Student: The target is a CENP-V/GFA domain-containing protein from Aulographales: MSEQKHEPVLPAEDPDAPKYTYTGNCHCAANVFTADFTSGPNEGAQATCCNCSICSKNGDHFVYTKDANVTFLKGGIDNGLTKYEFGPKRIAHYFCPTCGTSMCARSVDPTFFPGMTALNVRAFKDIDMQAVALRQVNGKAHGDPYPH

The starting minibinder is: GFSDYEYVFFIDAAYEIIERKKEATSDEETYEQLAELRDELKELAERGLSDEEFEELMERIMRIRS

Predicted complex (target, then binder):
Amino acid sequence: MSEQKHEPVLPAEDPDAPKYTYTGNCHCAANVFTADFTSGPNEGAQATCCNCSICSKNGDHFVYTKDANVTFLKGGIDNGLTKYEFGPKRIAHYFCPTCGTSMCARSVDPTFFPGMTALNVRAFKDIDMQAVALRQVNGKAHGDPYPH
Amino acid sequence: GFSDYEYVFFIDAAYEIIERKKEATSDEETYEQLAELRDELKELAERGLSDEEFEELMERIMRIRS
């Protein structure tokens, strides 16, 4: 278990693949981003709905892209958002300290899926949440429970 | 072992690896093997895998050449 390396490197994106650009912001708009996807929620990509301790409390519905595909035009991970780490501190969740919007999560452990950003689709501008396809993940039943 | 809040990253990474391998292969048998693993991953992710089950599934995914 702890011996298995998280070596799988996500394959490079096809340079000829389509690029769909999304914008998003927290409710107060102190934090504004663009995110590029080869297939995003409007193109049929599923957002992950996980029942784990943190995702349940935040209402996060995650889609993933590489860090380089996310650009903050205002605020952001290094300026504007508050970083929240807990437990073994492998994953950081980022939220707007002014309005509370849960924006994204990233691994902060270089041995644990580095270079991926999980974006909360609820932060996307003009997204129809009822139209977003969801993928259910039962994190609560899998891992060691978080005590809160 | 991995915590409930780390599980989602594993599952989503496994899905991404499968999809990228499916995109990279021109071999029908390989494509079908990956599609079957994706269906298995979906069922197990909704049920909740043990660490051992996930590690076995990931090993199977990684063994498939694309």

All structures and outcomes here are computed rather than measured, so real binding may differ.

How do the binder mutations I17L and L49T affect binding?

Tutor: Positively, by prediction, so this mutant becomes the working design. In helix 1, Leu17 rests against target Pro11, whereas isoleucine met Pro8. Loop residue 49 keeps its backbone hydrogen bond to target His142. Neither mutation can be credited alone.

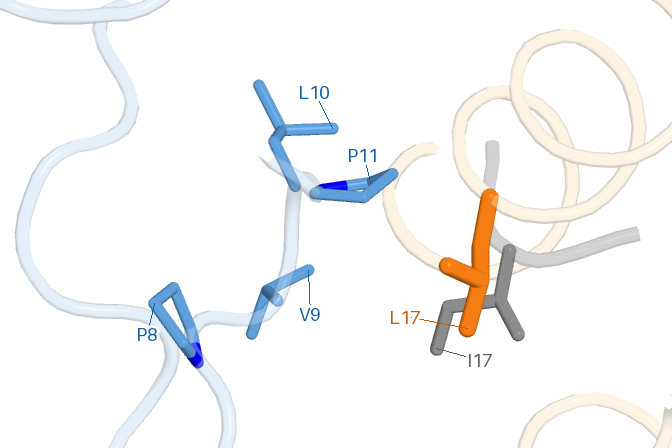
I17L beside target Pro8 and Pro11, with the old side chain gray, the new one orange and target residues blue. Each close-up shows one of several predicted models, with close polar atoms joined by dashes; the text counts only contacts that most of the models share.

Student: Would E6R with D12L tighten or loosen the grip?

Tutor: Loosen it greatly, the prediction says, leaving no reliable pose. In helix 1, Glu6 normally pairs with target Arg90, while Asp12 pairs with target Arg135 and hydrogen-bonds to Thr48 and Tyr64. Arginine probably repels Arg90, and leucine cannot make those polar bonds.

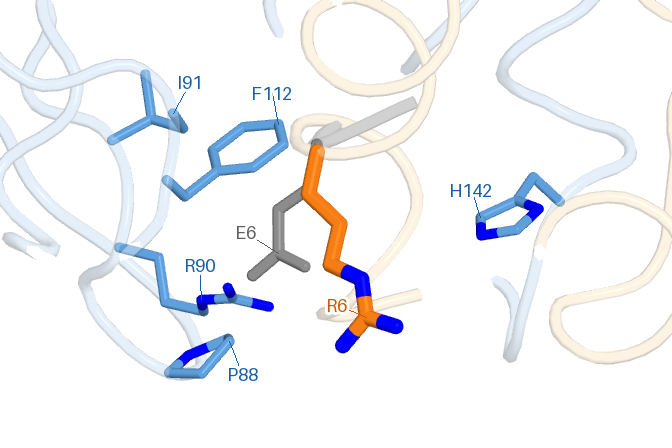
E6R with target Arg90 and Phe112.

Student: True or false: Y7R, A13V and G48P together change binding very little.

Tutor: False; predicted binding deteriorates sharply and the pose shifts. Helix 1's Tyr7 lies across target Val137, Asn138, Gly139 and His142; arginine keeps only His142. Binder Val13 adds target Tyr64 and Met116, while loop position 48 stays peripheral. Losing the ring may matter, though proline could also strain the loop.

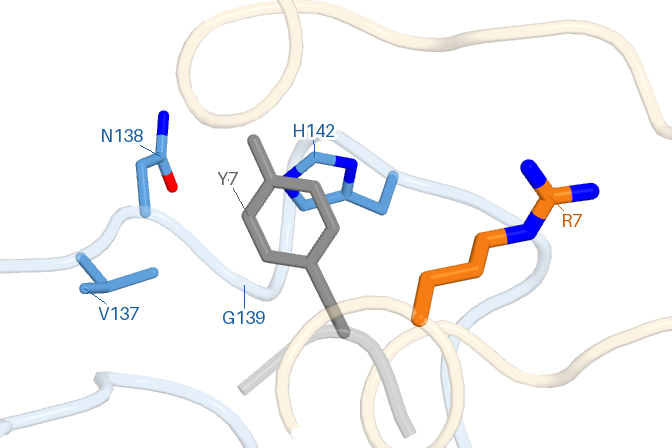
Y7R with target Val137, Asn138, Gly139 and His142.

Student: How would binding shift with I11M and D12E?

Tutor: It is predicted to weaken. Binder Met11 loses isoleucine's contact with target Val137. Binder Glu12 retains target Thr48 and Arg135 but drops the hydrogen bond to Tyr64. Shape and reach may matter here alongside charge.

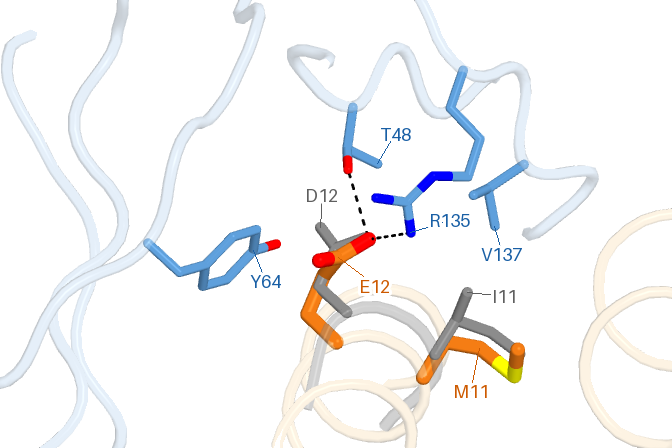
D12E and I11M with target Thr48, Tyr64, Arg135 and Val137.

Student: Do F2S and F9V leave binding intact?

Tutor: No, they severely impair modelled binding, and no dependable pose emerges. The binder's loop residue Phe2 only grazes the target, but helix 1's Phe9 nestles among target Tyr64, Ile91, Ala105, Phe112 and Ala118. Valine probably underfills that hydrophobic pocket.

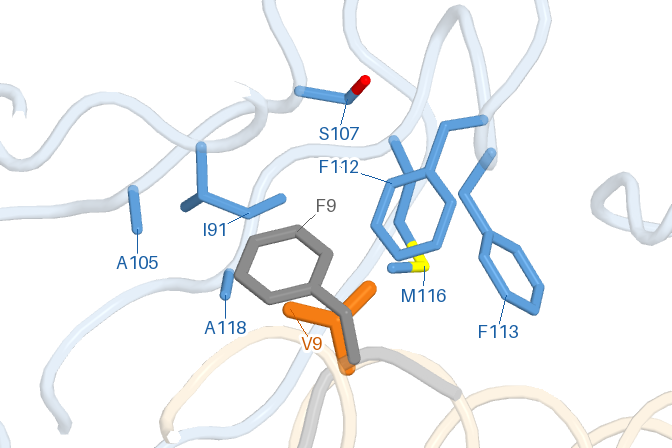
F9V with target Ile91, Ala105, Phe112 and Ala118.

Student: What's the effect of F9H with R20A?

Tutor: Strongly negative in the prediction, which cannot place the binder with confidence. Histidine is smaller and more polar than phenylalanine, so it plausibly suits the same pocket poorly. However, binder Arg20's hydrogen bond to the target's Pro11 backbone is also at stake.

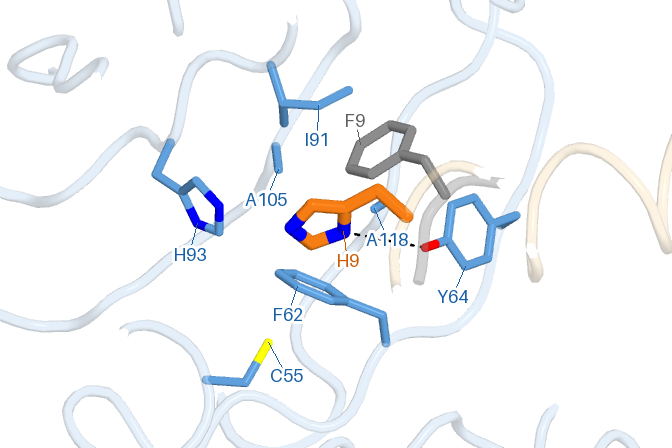
F9H with target Tyr64, Ile91, Ala105 and Ala118.

Student: Would E23D and M62N tighten or loosen the grip?

Tutor: Neither is expected, so the working design stays. Position 23 in helix 1 has no lasting contact with either acid in place, and Asn62 in helix 3 loses only methionine's faint brush with target Lys5.

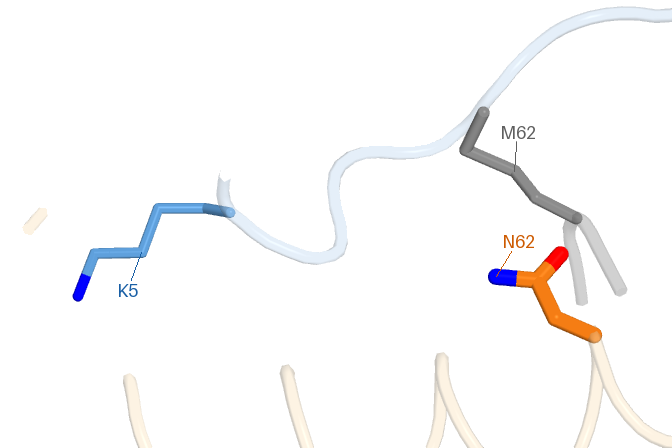
M62N with target Lys5.

Student: True or false: Y7F with A13R makes little difference.

Tutor: False; computed binding deteriorates. Binder Phe7 keeps tyrosine's partners, and Arg13 reaches target Met116 as well as Phe113. But the pose moves, and binder Asp12 loses its hydrogen bonds to target Thr48 and Tyr64. Arginine's bulk may displace the helix, though the missing hydroxyl could contribute.

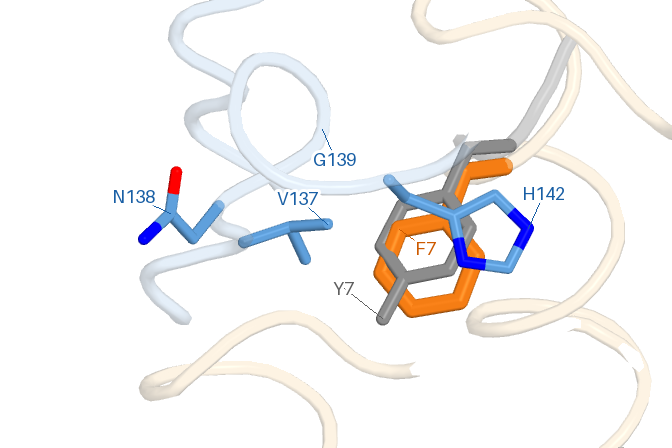
Y7F with target Val137, Asn138, Gly139 and His142.

Student: How would binding shift if the binder took on G1A, E6S and E23K?

Tutor: It would likely weaken, by prediction. At the binder's tip, Ala1 gains a backbone hydrogen bond to target Arg90, but Ser6 loses the salt bridge to that arginine. Binder Lys23 finds no stable partner. The lost charge pair is a plausible cause.

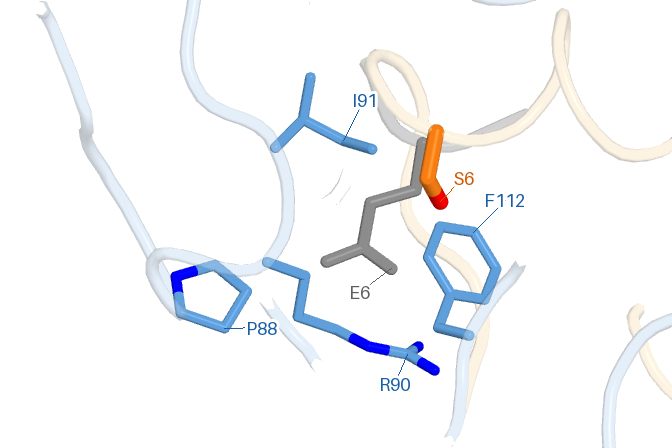
E6S with target Arg90 and Phe112.

Student: Does binding survive Y7T and E23H unharmed?

Tutor: No, predicted binding suffers. Binder Thr7 keeps only target Gly139 from tyrosine's patch, and binder Asp12 loses its hydrogen bond to target Tyr64. Binder His23 stays unengaged. Threonine seems too small to cover this surface.

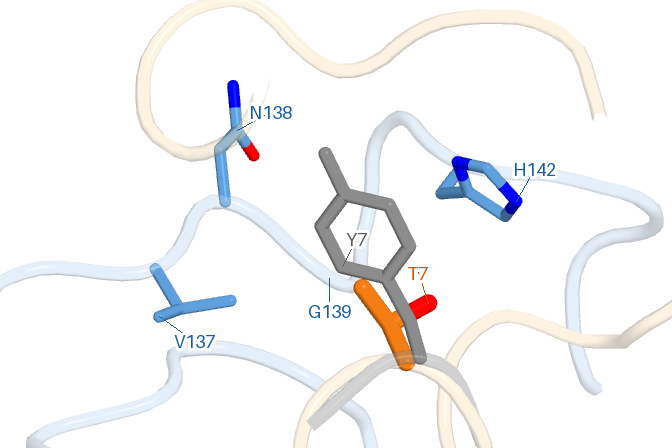
Y7T with target Val137, Asn138, Gly139 and His142.

Student: What's the effect of S3H with E23R?

Tutor: Positive, as modelled, and both join the working design. In the opening loop, serine hardly reached the target, whereas His3 leans on target Pro88 and Asp144. Binder Arg23 forms a salt bridge with target Glu13, which glutamate could not. Either gain might help.

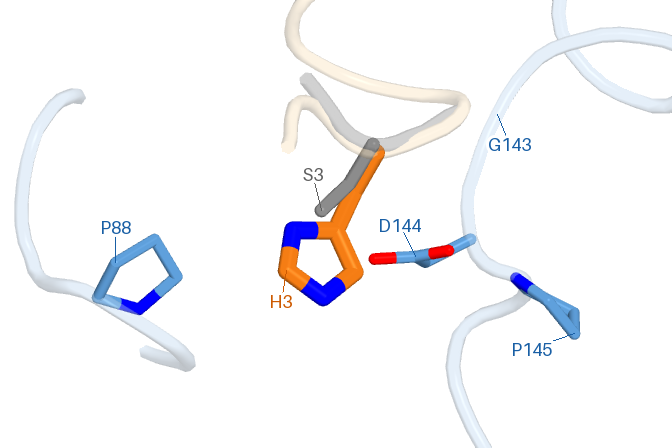
S3H with target Pro88 and Asp144.

Student: Would D4E, R20E and A24R tighten or loosen the grip?

Tutor: Tighten it, according to the prediction, so they carry forward. The longer loop residue Glu4 keeps its hydrogen bonds to target Ser53 and reaches Pro145 and Tyr146. Binder Glu20 gives up arginine's salt bridge to target Glu13, but Arg24, a helical turn along, pairs with target Asp16 where alanine had no partner.

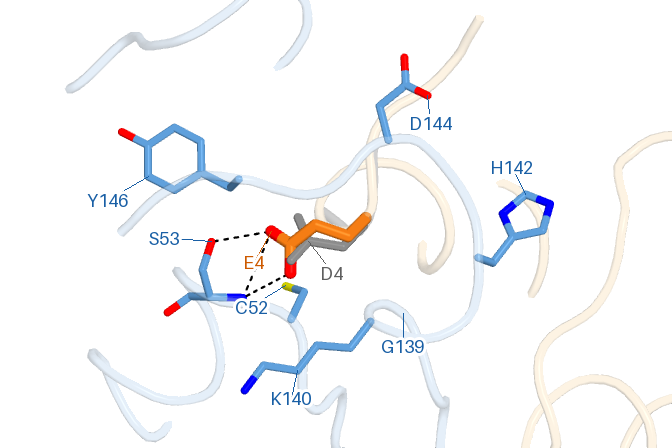
D4E with target Cys52, Ser53, Asp144 and Tyr146.

Student: True or false: E6K and R24Q change binding very little.

Tutor: False; predicted binding falls steeply, with no trustworthy pose. Lysine puts a positive charge where binder Glu6 paired with target Arg90, and neutral glutamine cannot preserve binder Arg24's salt bridge to target Asp16. Both could hurt.

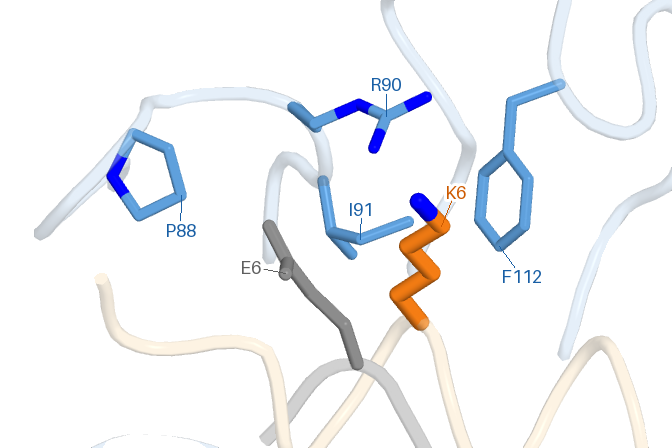
E6K with target Arg90, Ile91 and Phe112.

Student: How would binding respond to E4D, R24K and G48L?

Tutor: It is expected to weaken greatly. Binder Asp4 loses target Pro145 and Tyr146, Lys24 switches the salt bridge from target Asp16 to Asp14, and Leu48 settles against target Ala141. Binder Glu6 also loses target Ile91 and Phe112. These changes don't fully explain so large a drop.

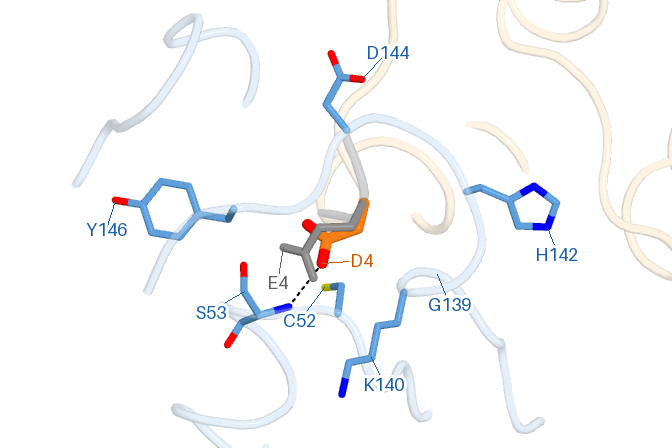
E4D with target Cys52, Ser53, Lys140 and Tyr146.

Student: Do F10A and A13V leave binding intact?

Tutor: Yes, and predicted binding improves, so both enter the working design. In helix 1, Ala10 releases target Phe112 but keeps Phe113, while Val13 keeps target Phe113 and adds Val9. Binder Phe2 now meets Phe113 too. Removing the ring may make room for its neighbors. A13V also appeared in a much poorer mutant, so context seems to matter.

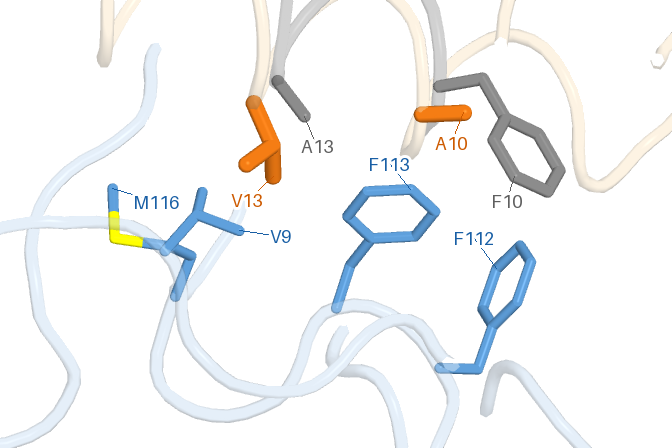
A13V and F10A with target Val9, Phe112 and Phe113.

Student: What's the effect of Y5F with T49F?

Tutor: Negative, by prediction. The binder's loop residue Tyr5 lies against target Cys52, Phe86, Pro88 and Tyr146. Phenylalanine keeps Cys52 but trades the rest for residues including Ile54, Phe62 and Ile91, perhaps because it buries more readily without a hydroxyl. Binder Phe49 loses the backbone hydrogen bond to target His142. Either change could be responsible.

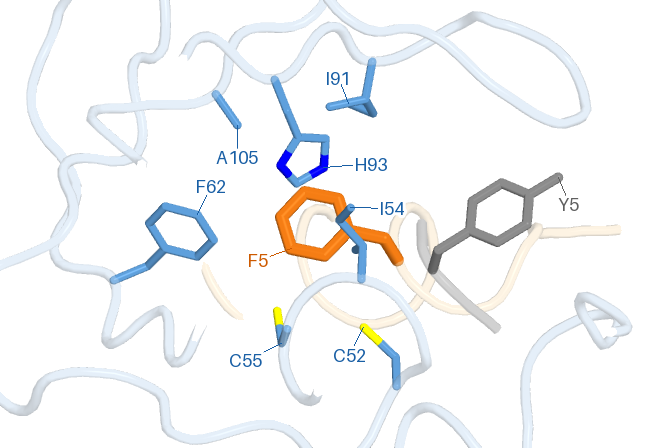
Y5F with target Cys52, Ile54, Phe62 and Ile91.

Student: Which design comes out best overall?

Tutor: The one carrying S3H, D4E, F10A, A13V, I17L, R20E, E23R, A24R and L49T. It has a confidently modelled interface and is predicted to bind far better than the start: GFHEYEYVFAIDVAYELIEEKKRRTSDEETYEQLAELRDELKELAERGTSDEEFEELMERIMRIRS

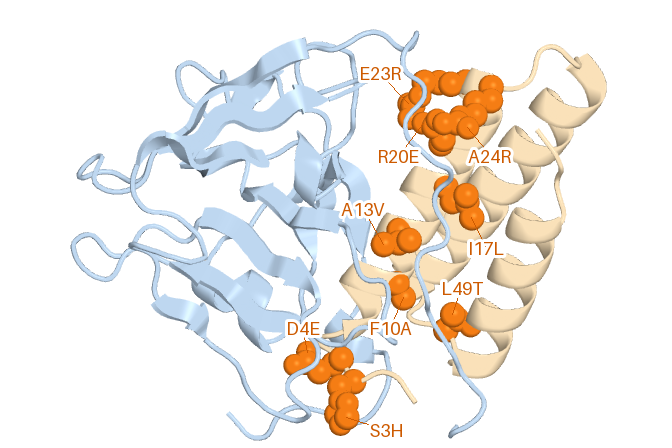
The final complex, with the target pale blue, the binder pale orange and side chains that differ from the start as orange spheres.

Student: So what does this target want from a binder?

Tutor: The predictions favor an interface carried by the binder's opening loop and first helix, though with mutations always combined, each preference is an inference.

They favor aromatic residues on the binder: Phe9 in the pocket around target Tyr64, Ile91 and Ala105, Tyr7 across target Val137 to His142, and Tyr5 beside target Phe86 and Tyr146. They also favor well-placed acids: Glu6 for target Arg90, Asp12 for target Thr48, Tyr64 and Arg135, and Glu4 for target Ser53.

Around that core, the favored binder has His3 against target Pro88, small hydrophobic residues at 10 and 13 against target Phe113, and a backbone hydrogen bond from position 49 to target His142. Leu17, Arg23 and Arg24 accompany predicted gains, although their partners vary and the arginines' salt bridges are absent from the final model.

The predictions argue against a positive or neutral residue at binder position 6, giving up the ring at 7, a smaller or more polar residue at 9, and replacing Asp12. Even swaps as mild as tyrosine to phenylalanine at 5 or 7 deserve caution.